# Side-chain swaps at a nanobody interface with a head-tail connector protein

An N-terminal methionine marked one part of the surface examined on the target, a head-tail connector protein from Bacteroidaceae. It lay in a loop, and the helices nearby carried a mixture of acidic and nonpolar side chains. All structures and binding outcomes described here were computed, and none was measured.

Target sequence: MYISVDDLKRHLNIDYDEDDQYLTDLIDAAESAIELYIQQPLSNLADDDGNLPSDLKMAVRILAGGFYANREPAAFAASSEIPYGLTFLLIQRRKLS

Starting nanobody: QVQLVESGGGLVQAGGSLRLSCAASGSTSSIRRMGWYRQAPGKQRDFLAVIHRIGLELYADSVKGRFTISRDNAKNTAYLQMNSLKVEDTAVYYCAAYLYGIGGEEYWGQGTQVTVSS

The two are predicted to dock like this:
């Protein structure tokens, strides 16, 4: 994972630990969705220290935060797409096949 | 640590349906997502679908609306329901599981053949 649970908690202004496992799963889902959109693994874009560019980190935070805000099962079932507001962060990273 | 066994492949006529199963055994409590891929002869392995622990389902555009991924947590089994099958869906279908950890561990099944006849 390229952002920590603590990073996401700061982004979401969460100050308790009870959701830490759930937040871990949301980060995983966000990274997976971004990889699908950009058609390449995030490891291709990480530096030697394992850090993503700041625009990709922000995309992960925003997408995971969106999943957190939309905890309804229907929202999860429908959210196979990157929200339009995030495509501007990701389009330049997309690998053409 | 994790073993995956695919089943349910076979021969089916175009327009037909098939359901693949992937049974996981071993250290399954660490699995955060399960996915399906396929590889036709002479082609790269293509992503089809993934289901996350939180229930999020992601699909490749080529199979949206035709394929549905699901899981049975009690059996540690993922399923791929494939409807409206086309000749171009002919491939070896692979199950994958992704675990927690730095760099993430991934495990693959042996594959199951799906052949769609016209």
């Amino acid at each position: 994972m390229y952002i920590s649970v603590d990073d996401l908690k700061r982004h979401l202004n969460i100050d308790y630990d009870e959701d830490d496992q759930y937040l871990t799963d949301l980060i995983d889902a966000a990274e997976s969705a971004i990889e699908l959109y950009i058609q390449q693994p995030l490891s291709n874009l990480a530096d030697d220290d394992g850090n993503l560019p700041s625009d990709l980190k922000m995309a992960v935070r925003i997408l995971a935060g969106g999943f957190y805000a939309n905890r309804e099962p229907a929202a999860f079932a429908a959210s196979s797409e990157i929200p339009y507001g995030l495509t501007f962060l990701l389009i330049q990273r997309r690998k053409l096949s | 640590q994790v073993q995956l066994v695919e089943s349910g492949g076979g021969l089916v006529q175009a327009g037909g349906s098939l359901r693949l199963s992937c049974a996981a055994s071993g250290s399954t409590s660490s699995i955060r997502r399960m996915g399906w891929y396929r590889q036709a002869p002479g082609k790269q392995r293509d992503f089809l679908a993934v289901i996350h622990r939180i229930g999020l389902e992601l699909y490749a555009d080529s199979v949206k609306g035709r394929f549905t991924i699901s899981r049975d947590n009690a059996k540690n089994t993922a399923y791929l329901q494939m409807n409206s099958l086309k000749v171009e869906d002919t491939a070896v279908y692979y199950c994958a599981a992704y675990l927690y950890g730095i760099g993430g561990e991934e495990y693959w099944g042996q594959g199951t053949q799906v052949t769609v006849s016209s």

Numbering ran sequentially along each chain, without an antibody scheme. Each design carried swaps in the nanobody and was compared with its template, the best design up to that point.

## CDR1 and CDR2 at the target helices

Design 1 swapped R to L at position 32 in CDR1 and L to M at position 56 in CDR2. The old contacts were unknown, because the starting nanobody could not be placed reliably. Predicted binding was stronger, and this became the template. L32 lay against target T24 and D28, and M56 against target A29 and F76. Better nonpolar packing at either position may have helped.

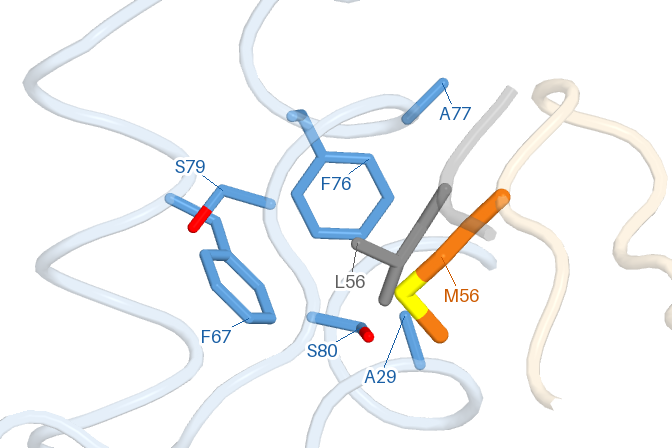
L to M at position 56, with the old side chain gray, the new one orange and target residues, including A29 and F76, blue. Only one of the repeated predictions is pictured each time, with dashes for its possible hydrogen bonds; the description keeps to bonds found in a majority of the models.

Design 2 swapped L to F at position 32 and G to F at position 55. The leucine had contacted target T24 and D28, while the glycine had grazed target A77. Predicted binding was far weaker, and the template was kept. No reliable complex emerged, perhaps because one or both rings were too bulky.

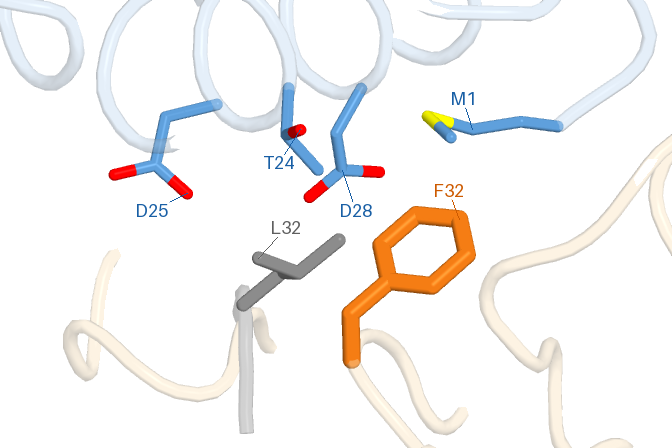
L to F at position 32, near target M1, T24 and D28.

Design 3 swapped R to Q at position 53 and L to Y at position 58, both in CDR2. The arginine had formed a salt bridge with target D25, and the leucine had rested on target S32, A33 and L36. The pair was predicted to diminish binding greatly and was discarded. Placement became uncertain, possibly through the lost charge or crowding by tyrosine.

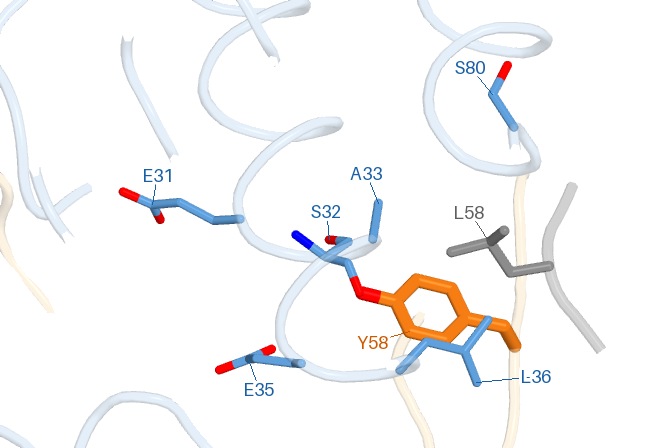
L to Y at position 58, near target S32, A33 and L36.

Design 4 swapped H to P at position 52 and G to P at position 55. The histidine had hydrogen-bonded to target D28 and S32 and touched A29; the glycine had only brushed target A77. The modelled interface improved greatly, and both swaps were carried forward. In a shifted pose, P52 sat against target D28, A29 and S32, and P55 grazed target A74. Nanobody L32 reached target M1, while nanobody R33 traded its hydrogen bond to target S32 for a backbone hydrogen bond with D28 and a salt bridge with E31. Proline restricts backbone motion, so the pair may have held CDR2 in a suitable shape.

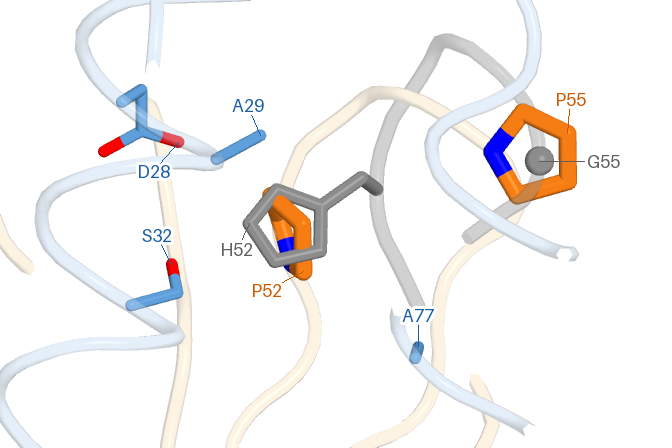
H to P at position 52 and G to P at position 55, with target D28, A29, S32 and A77.

## CDR3 at the target N terminus, and the neighbouring loops

Design 5 swapped M to V at position 56 and G to R at position 104 in CDR3. The methionine had contacted target A29, F67 and A77, and the glycine had skimmed target M1. The design was predicted to bind more weakly and was set aside. R104 reached target S43 and the backbone of A46 and D47, but V56 kept only target A77, and nanobody I54 and L58 also lost contacts. Valine may have been too short for this nonpolar patch.

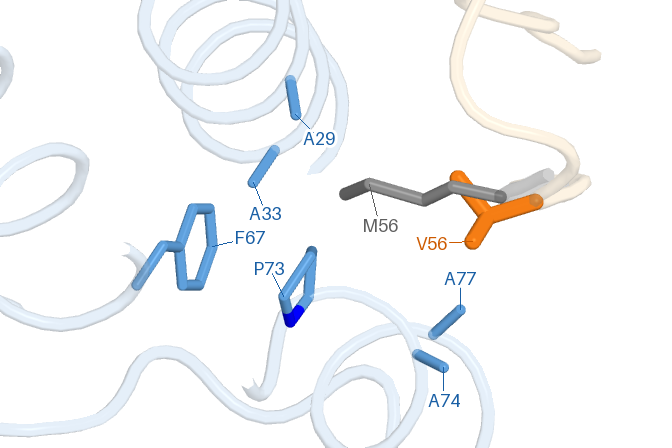
M to V at position 56, near target A29, F67 and A77.

Design 6 swapped Y to L at position 98 and G to T at position 101, both in CDR3. The tyrosine had touched target Y2, and the glycine had shared a backbone hydrogen bond with target M1. The design was predicted to bind more tightly and became the template. L98 contacted both target M1 and Y2, and T101 kept the backbone bond. Nanobody L32, F47 and R53 gained contacts, while R33 and Y100 lost some. Leucine may have fitted the N terminus better, although neither swap was tested alone.

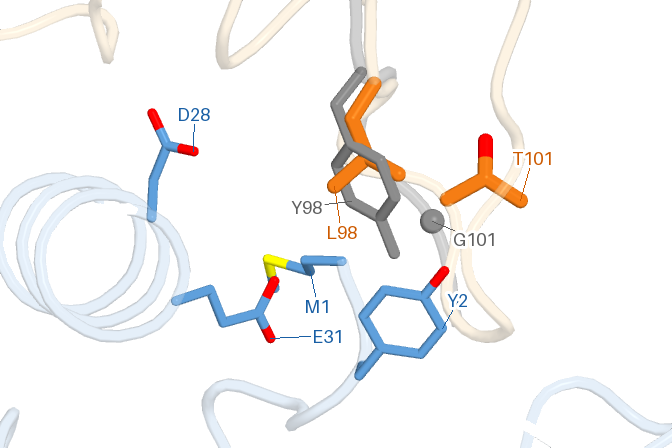
Y to L at position 98 and G to T at position 101, near target M1 and Y2.

Design 7 swapped I to K at position 54 and L to F at position 58 in CDR2. The isoleucine had met target D25, A29 and P73; the leucine had covered target S32, A33, L36, F76 and A77. Predicted binding was much weaker, so design 6 remained the template. No dependable pose was found, suggesting that this largely nonpolar surface resisted the charge, the ring or both.

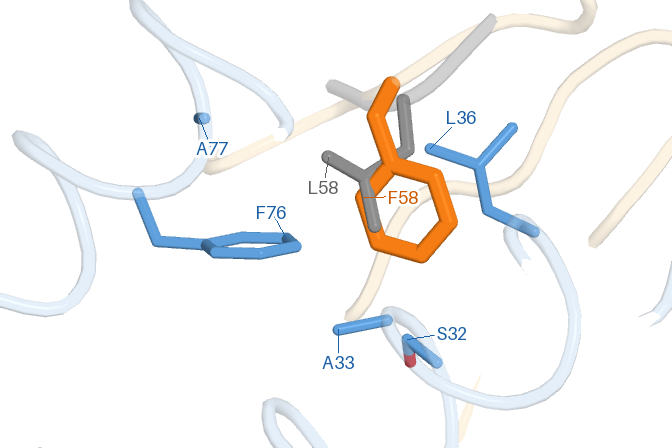
L to F at position 58, laid onto the template's pose beside target A33, L36 and F76.

Design 8 swapped L to K at position 32 and T to D at position 101. The leucine had touched target M1, T24 and D28, and the threonine's backbone had bonded to that of target M1. The swaps were predicted to diminish binding sharply and were dropped. The nanobody could not be placed with confidence, perhaps because the new charges were costly to shield from water.

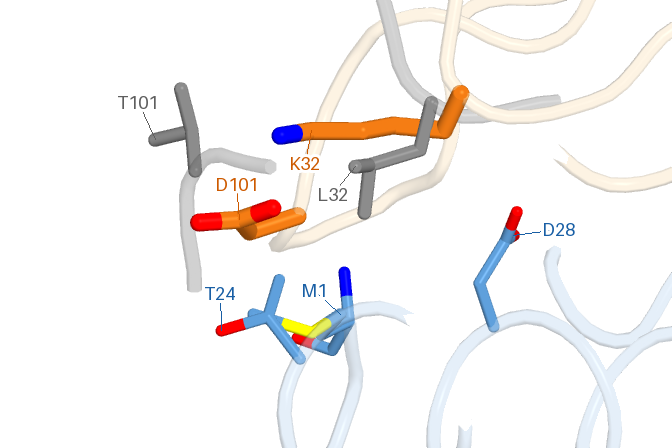
L to K at position 32 and T to D at position 101, with target M1, T24 and D28.

Design 9 swapped P to G at position 52 and G to A at position 103. The proline had rested on target D28, A29 and S32, and the CDR3 glycine had bonded to the backbone of target M1. Predicted binding was far weaker, and the template stood. The pose was unresolved. Glycine may have loosened CDR2, or alanine may have hindered the CDR3 turn.

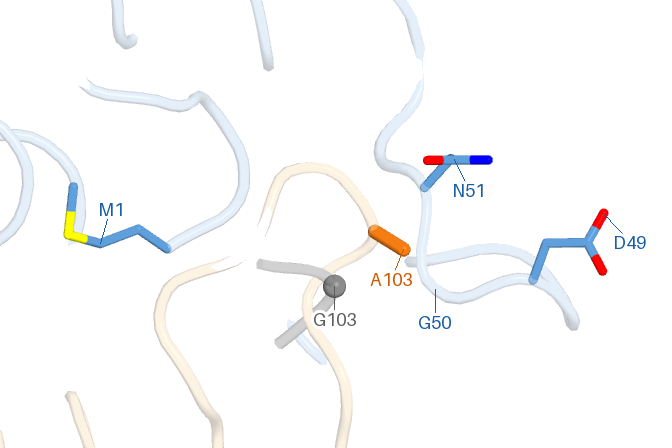
G to A at position 103, near target M1, D49 and G50.

Design 10 swapped R to S at position 33 in CDR1 and G to A at position 104. The arginine had formed salt bridges with target D28, E31 and E35; the glycine had bonded to the backbone of target M1. The design was predicted to bind far more weakly and was not kept. It had no reliable placement, plausibly because short, neutral serine could not pair with the acidic cluster, though alanine may have contributed.

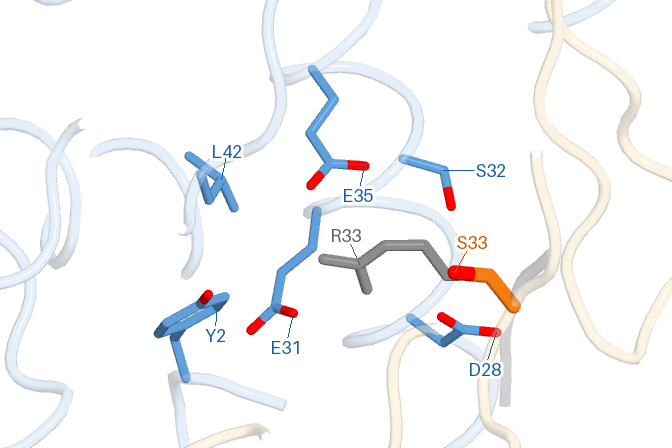
R to S at position 33, laid onto the template's pose beside target D28, E31 and E35.

Design 11 swapped Y to F at position 100 and G to R at position 103. The tyrosine had grazed target M1, and the glycine had bonded to its backbone. The modelled interface deteriorated severely, leaving the template unchanged. F100 contacted target M1, but R103 only brushed target Y2, D49 and G50. The pose shifted and nanobody L32 and R33 lost helix contacts, suggesting that a disturbance in CDR3 had spread to CDR1.

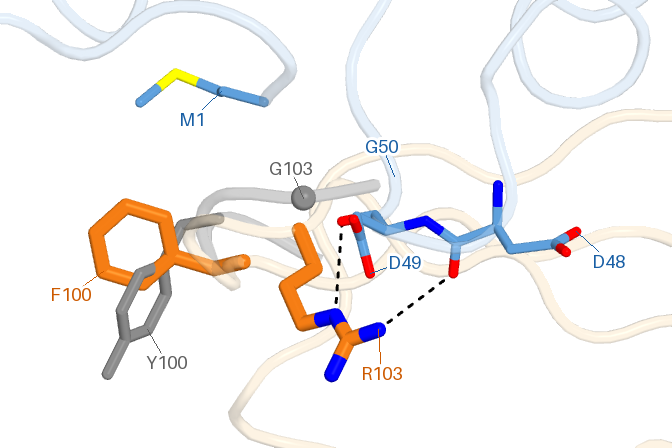
Y to F at position 100 and G to R at position 103, with target M1, D49 and G50.

## The acidic cluster and its flanks

Design 12 swapped R to T at position 33 and G to F at position 103. The old residues had engaged the target's acidic cluster and M1 backbone, respectively. Predicted binding was much weaker, and neither swap was retained. No convincing complex formed; lost salt bridges or a distorted CDR3 could each have been responsible.

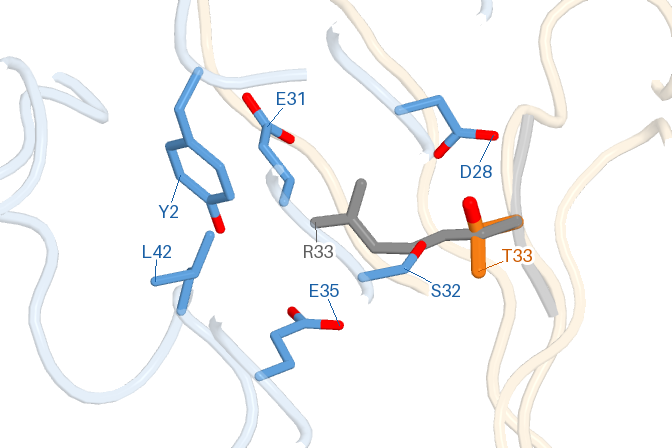
R to T at position 33, laid onto the template's pose beside target D28, E31 and E35.

Design 13 swapped R to K at position 33 and I to K at position 54. The arginine had bridged the acidic cluster, and the isoleucine had touched target D25, A29 and P73. The pair was predicted to diminish binding greatly and was discarded. Placement was uncertain despite the added positive charge. Lysine may have lacked the spread of arginine's hydrogen-bonding group at 33, or been too polar at 54.

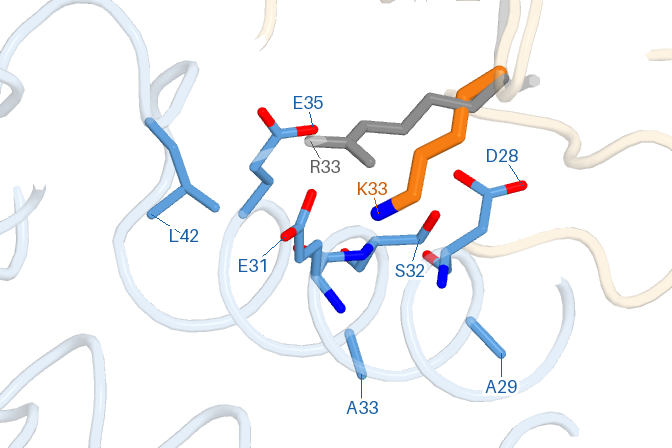
R to K at position 33, laid onto the template's pose beside target D28, E31 and E35.

Design 14 swapped L to I at position 32 and M to I at position 56. The leucine had contacted target M1, T24 and D28, and the methionine target A29, F76 and A77. The modelled interface deteriorated greatly, and the template was kept. I32 lost target T24, I56 moved to target A75 and A78, and nanobody R33 and F47 lost helix contacts. Branching next to the backbone may have fitted poorly at either position.

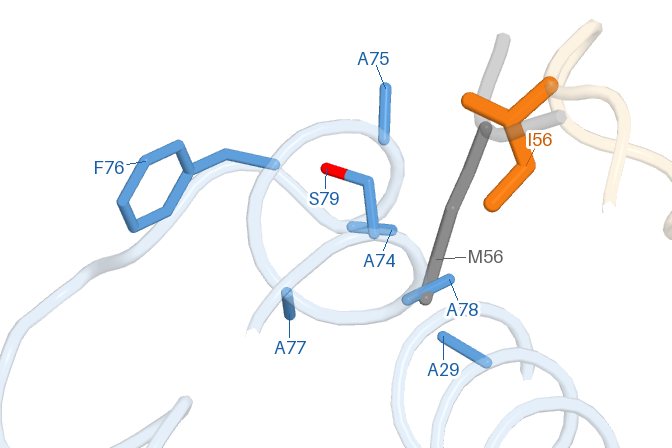
M to I at position 56, with target A29, A75, F76 and A78.

Design 15 swapped L to I at position 32 and L to Y at position 98. The first leucine had touched target M1, T24 and D28, the second target M1 and Y2. Predicted binding was weaker, so both leucines stayed. I32 again lost target T24, and Y98 merely skimmed target E35 and P41. This was consistent with design 6 in favouring leucine at 98, without isolating it.

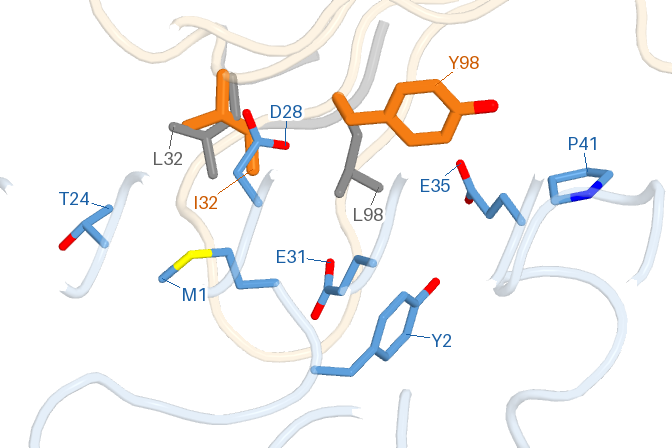
L to I at position 32 and L to Y at position 98, with target M1, Y2, T24 and E35.

## The nonpolar patch and the CDR3 turn

Design 16 swapped L to M at position 58 and G to Q at position 103. The leucine had spanned target S32, A33, L36, F76 and A77; the glycine had bonded to target M1. The design was predicted to bind more weakly and was dropped. M58 lost target F76 and A77. Q103 hydrogen-bonded to target G50 and N51, but nanobody T101 and I102 lost their hold on target M1. The new bonds apparently did not offset these losses.

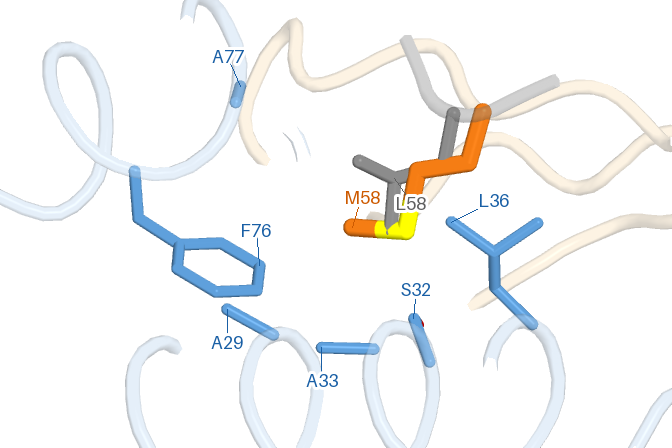
L to M at position 58, with target L36, F76 and A77.

Design 17 swapped R to L at position 33 and I to V at position 54. The arginine had paired with the acidic cluster, and the isoleucine had met target D25, A29 and P73. Predicted binding was far weaker, and the template stood. No reliable pose remained, probably reflecting leucine's lack of charge, although the smaller valine could also have mattered.

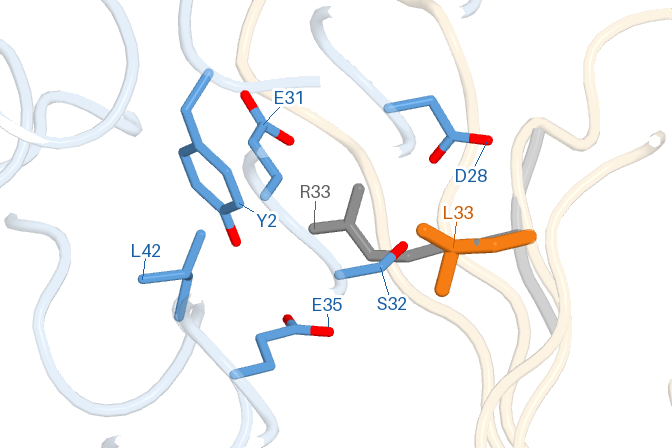
R to L at position 33, laid onto the template's pose beside target D28, E31 and E35.

Design 18 swapped L to Y at position 58 and G to L at position 103. The leucine had occupied the patch around target L36 and F76, and the glycine had bonded to target M1. The design was predicted to bind much more weakly and was set aside. Its placement was unresolved, and added bulk at either site was a plausible cause.

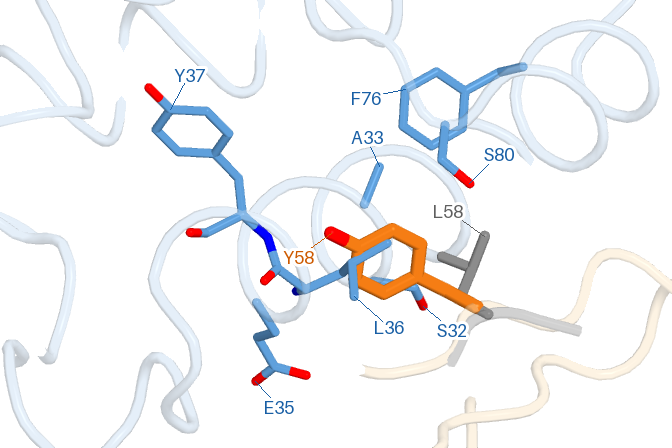
L to Y at position 58, laid onto the template's pose beside target A33, L36 and F76.

Design 19 swapped Y to D at position 100 and G to Y at position 104. The tyrosine had brushed target M1, and the glycine had bonded to its backbone. The modelled interface deteriorated sharply, and neither swap was kept. D100 grazed target M1 and T24, Y104 lay against target Y2 and S43, and nanobody F47 and P52 lost helix contacts. The new ring may have pried CDR3 from the N terminus, or aspartate may have been repelled by the acidic surface.

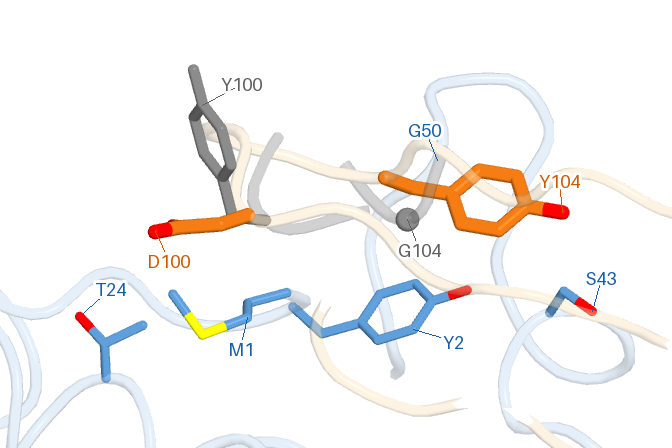
Y to D at position 100 and G to Y at position 104, with target M1, Y2, T24 and S43.

## The whole interface

Design 6 was the best overall, carrying L32, P52, P55, M56, L98 and T101. Its interface was modelled with confidence, and it was predicted to bind far more tightly than the starting nanobody.

Final sequence: QVQLVESGGGLVQAGGSLRLSCAASGSTSSILRMGWYRQAPGKQRDFLAVIPRIPMELYADSVKGRFTISRDNAKNTAYLQMNSLKVEDTAVYYCAALLYTIGGEEYWGQGTQVTVSS

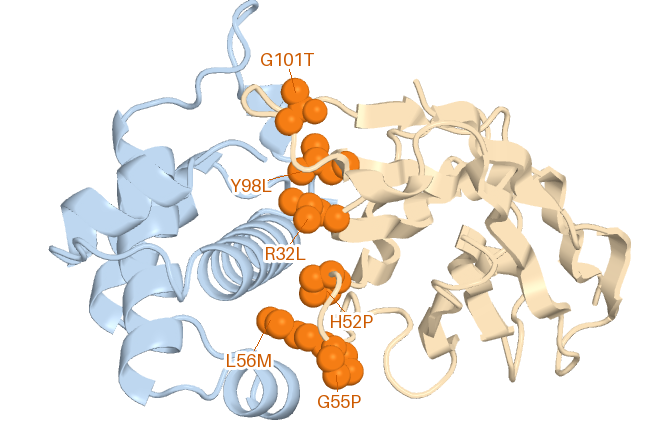
The final complex, with the target pale blue, the nanobody pale orange and side chains that differ from the start as orange spheres.

The predictions favoured an arginine at nanobody position 33 facing target D28, E31 and E35, flanked by nonpolar side chains of particular shapes. These were L32 near target T24, and I54, M56 and L58 across the patch containing target A29, L36 and F76. Prolines at 52 and 55 were favoured as a pair. In CDR3, the preferred arrangement set L98 against target M1 and Y2, while the backbones of nanobody L99, T101, G103 and G104 bonded to target M1.

The predictions disfavoured designs that replaced nanobody R33, even with lysine, or added side chains at 103 or 104. They also disfavoured those with aromatic rings at 32 or 58, lysine at 32 or 54, or branching next to the backbone at 32 or 56. Because swaps always came in pairs, each single-position preference remained an inference.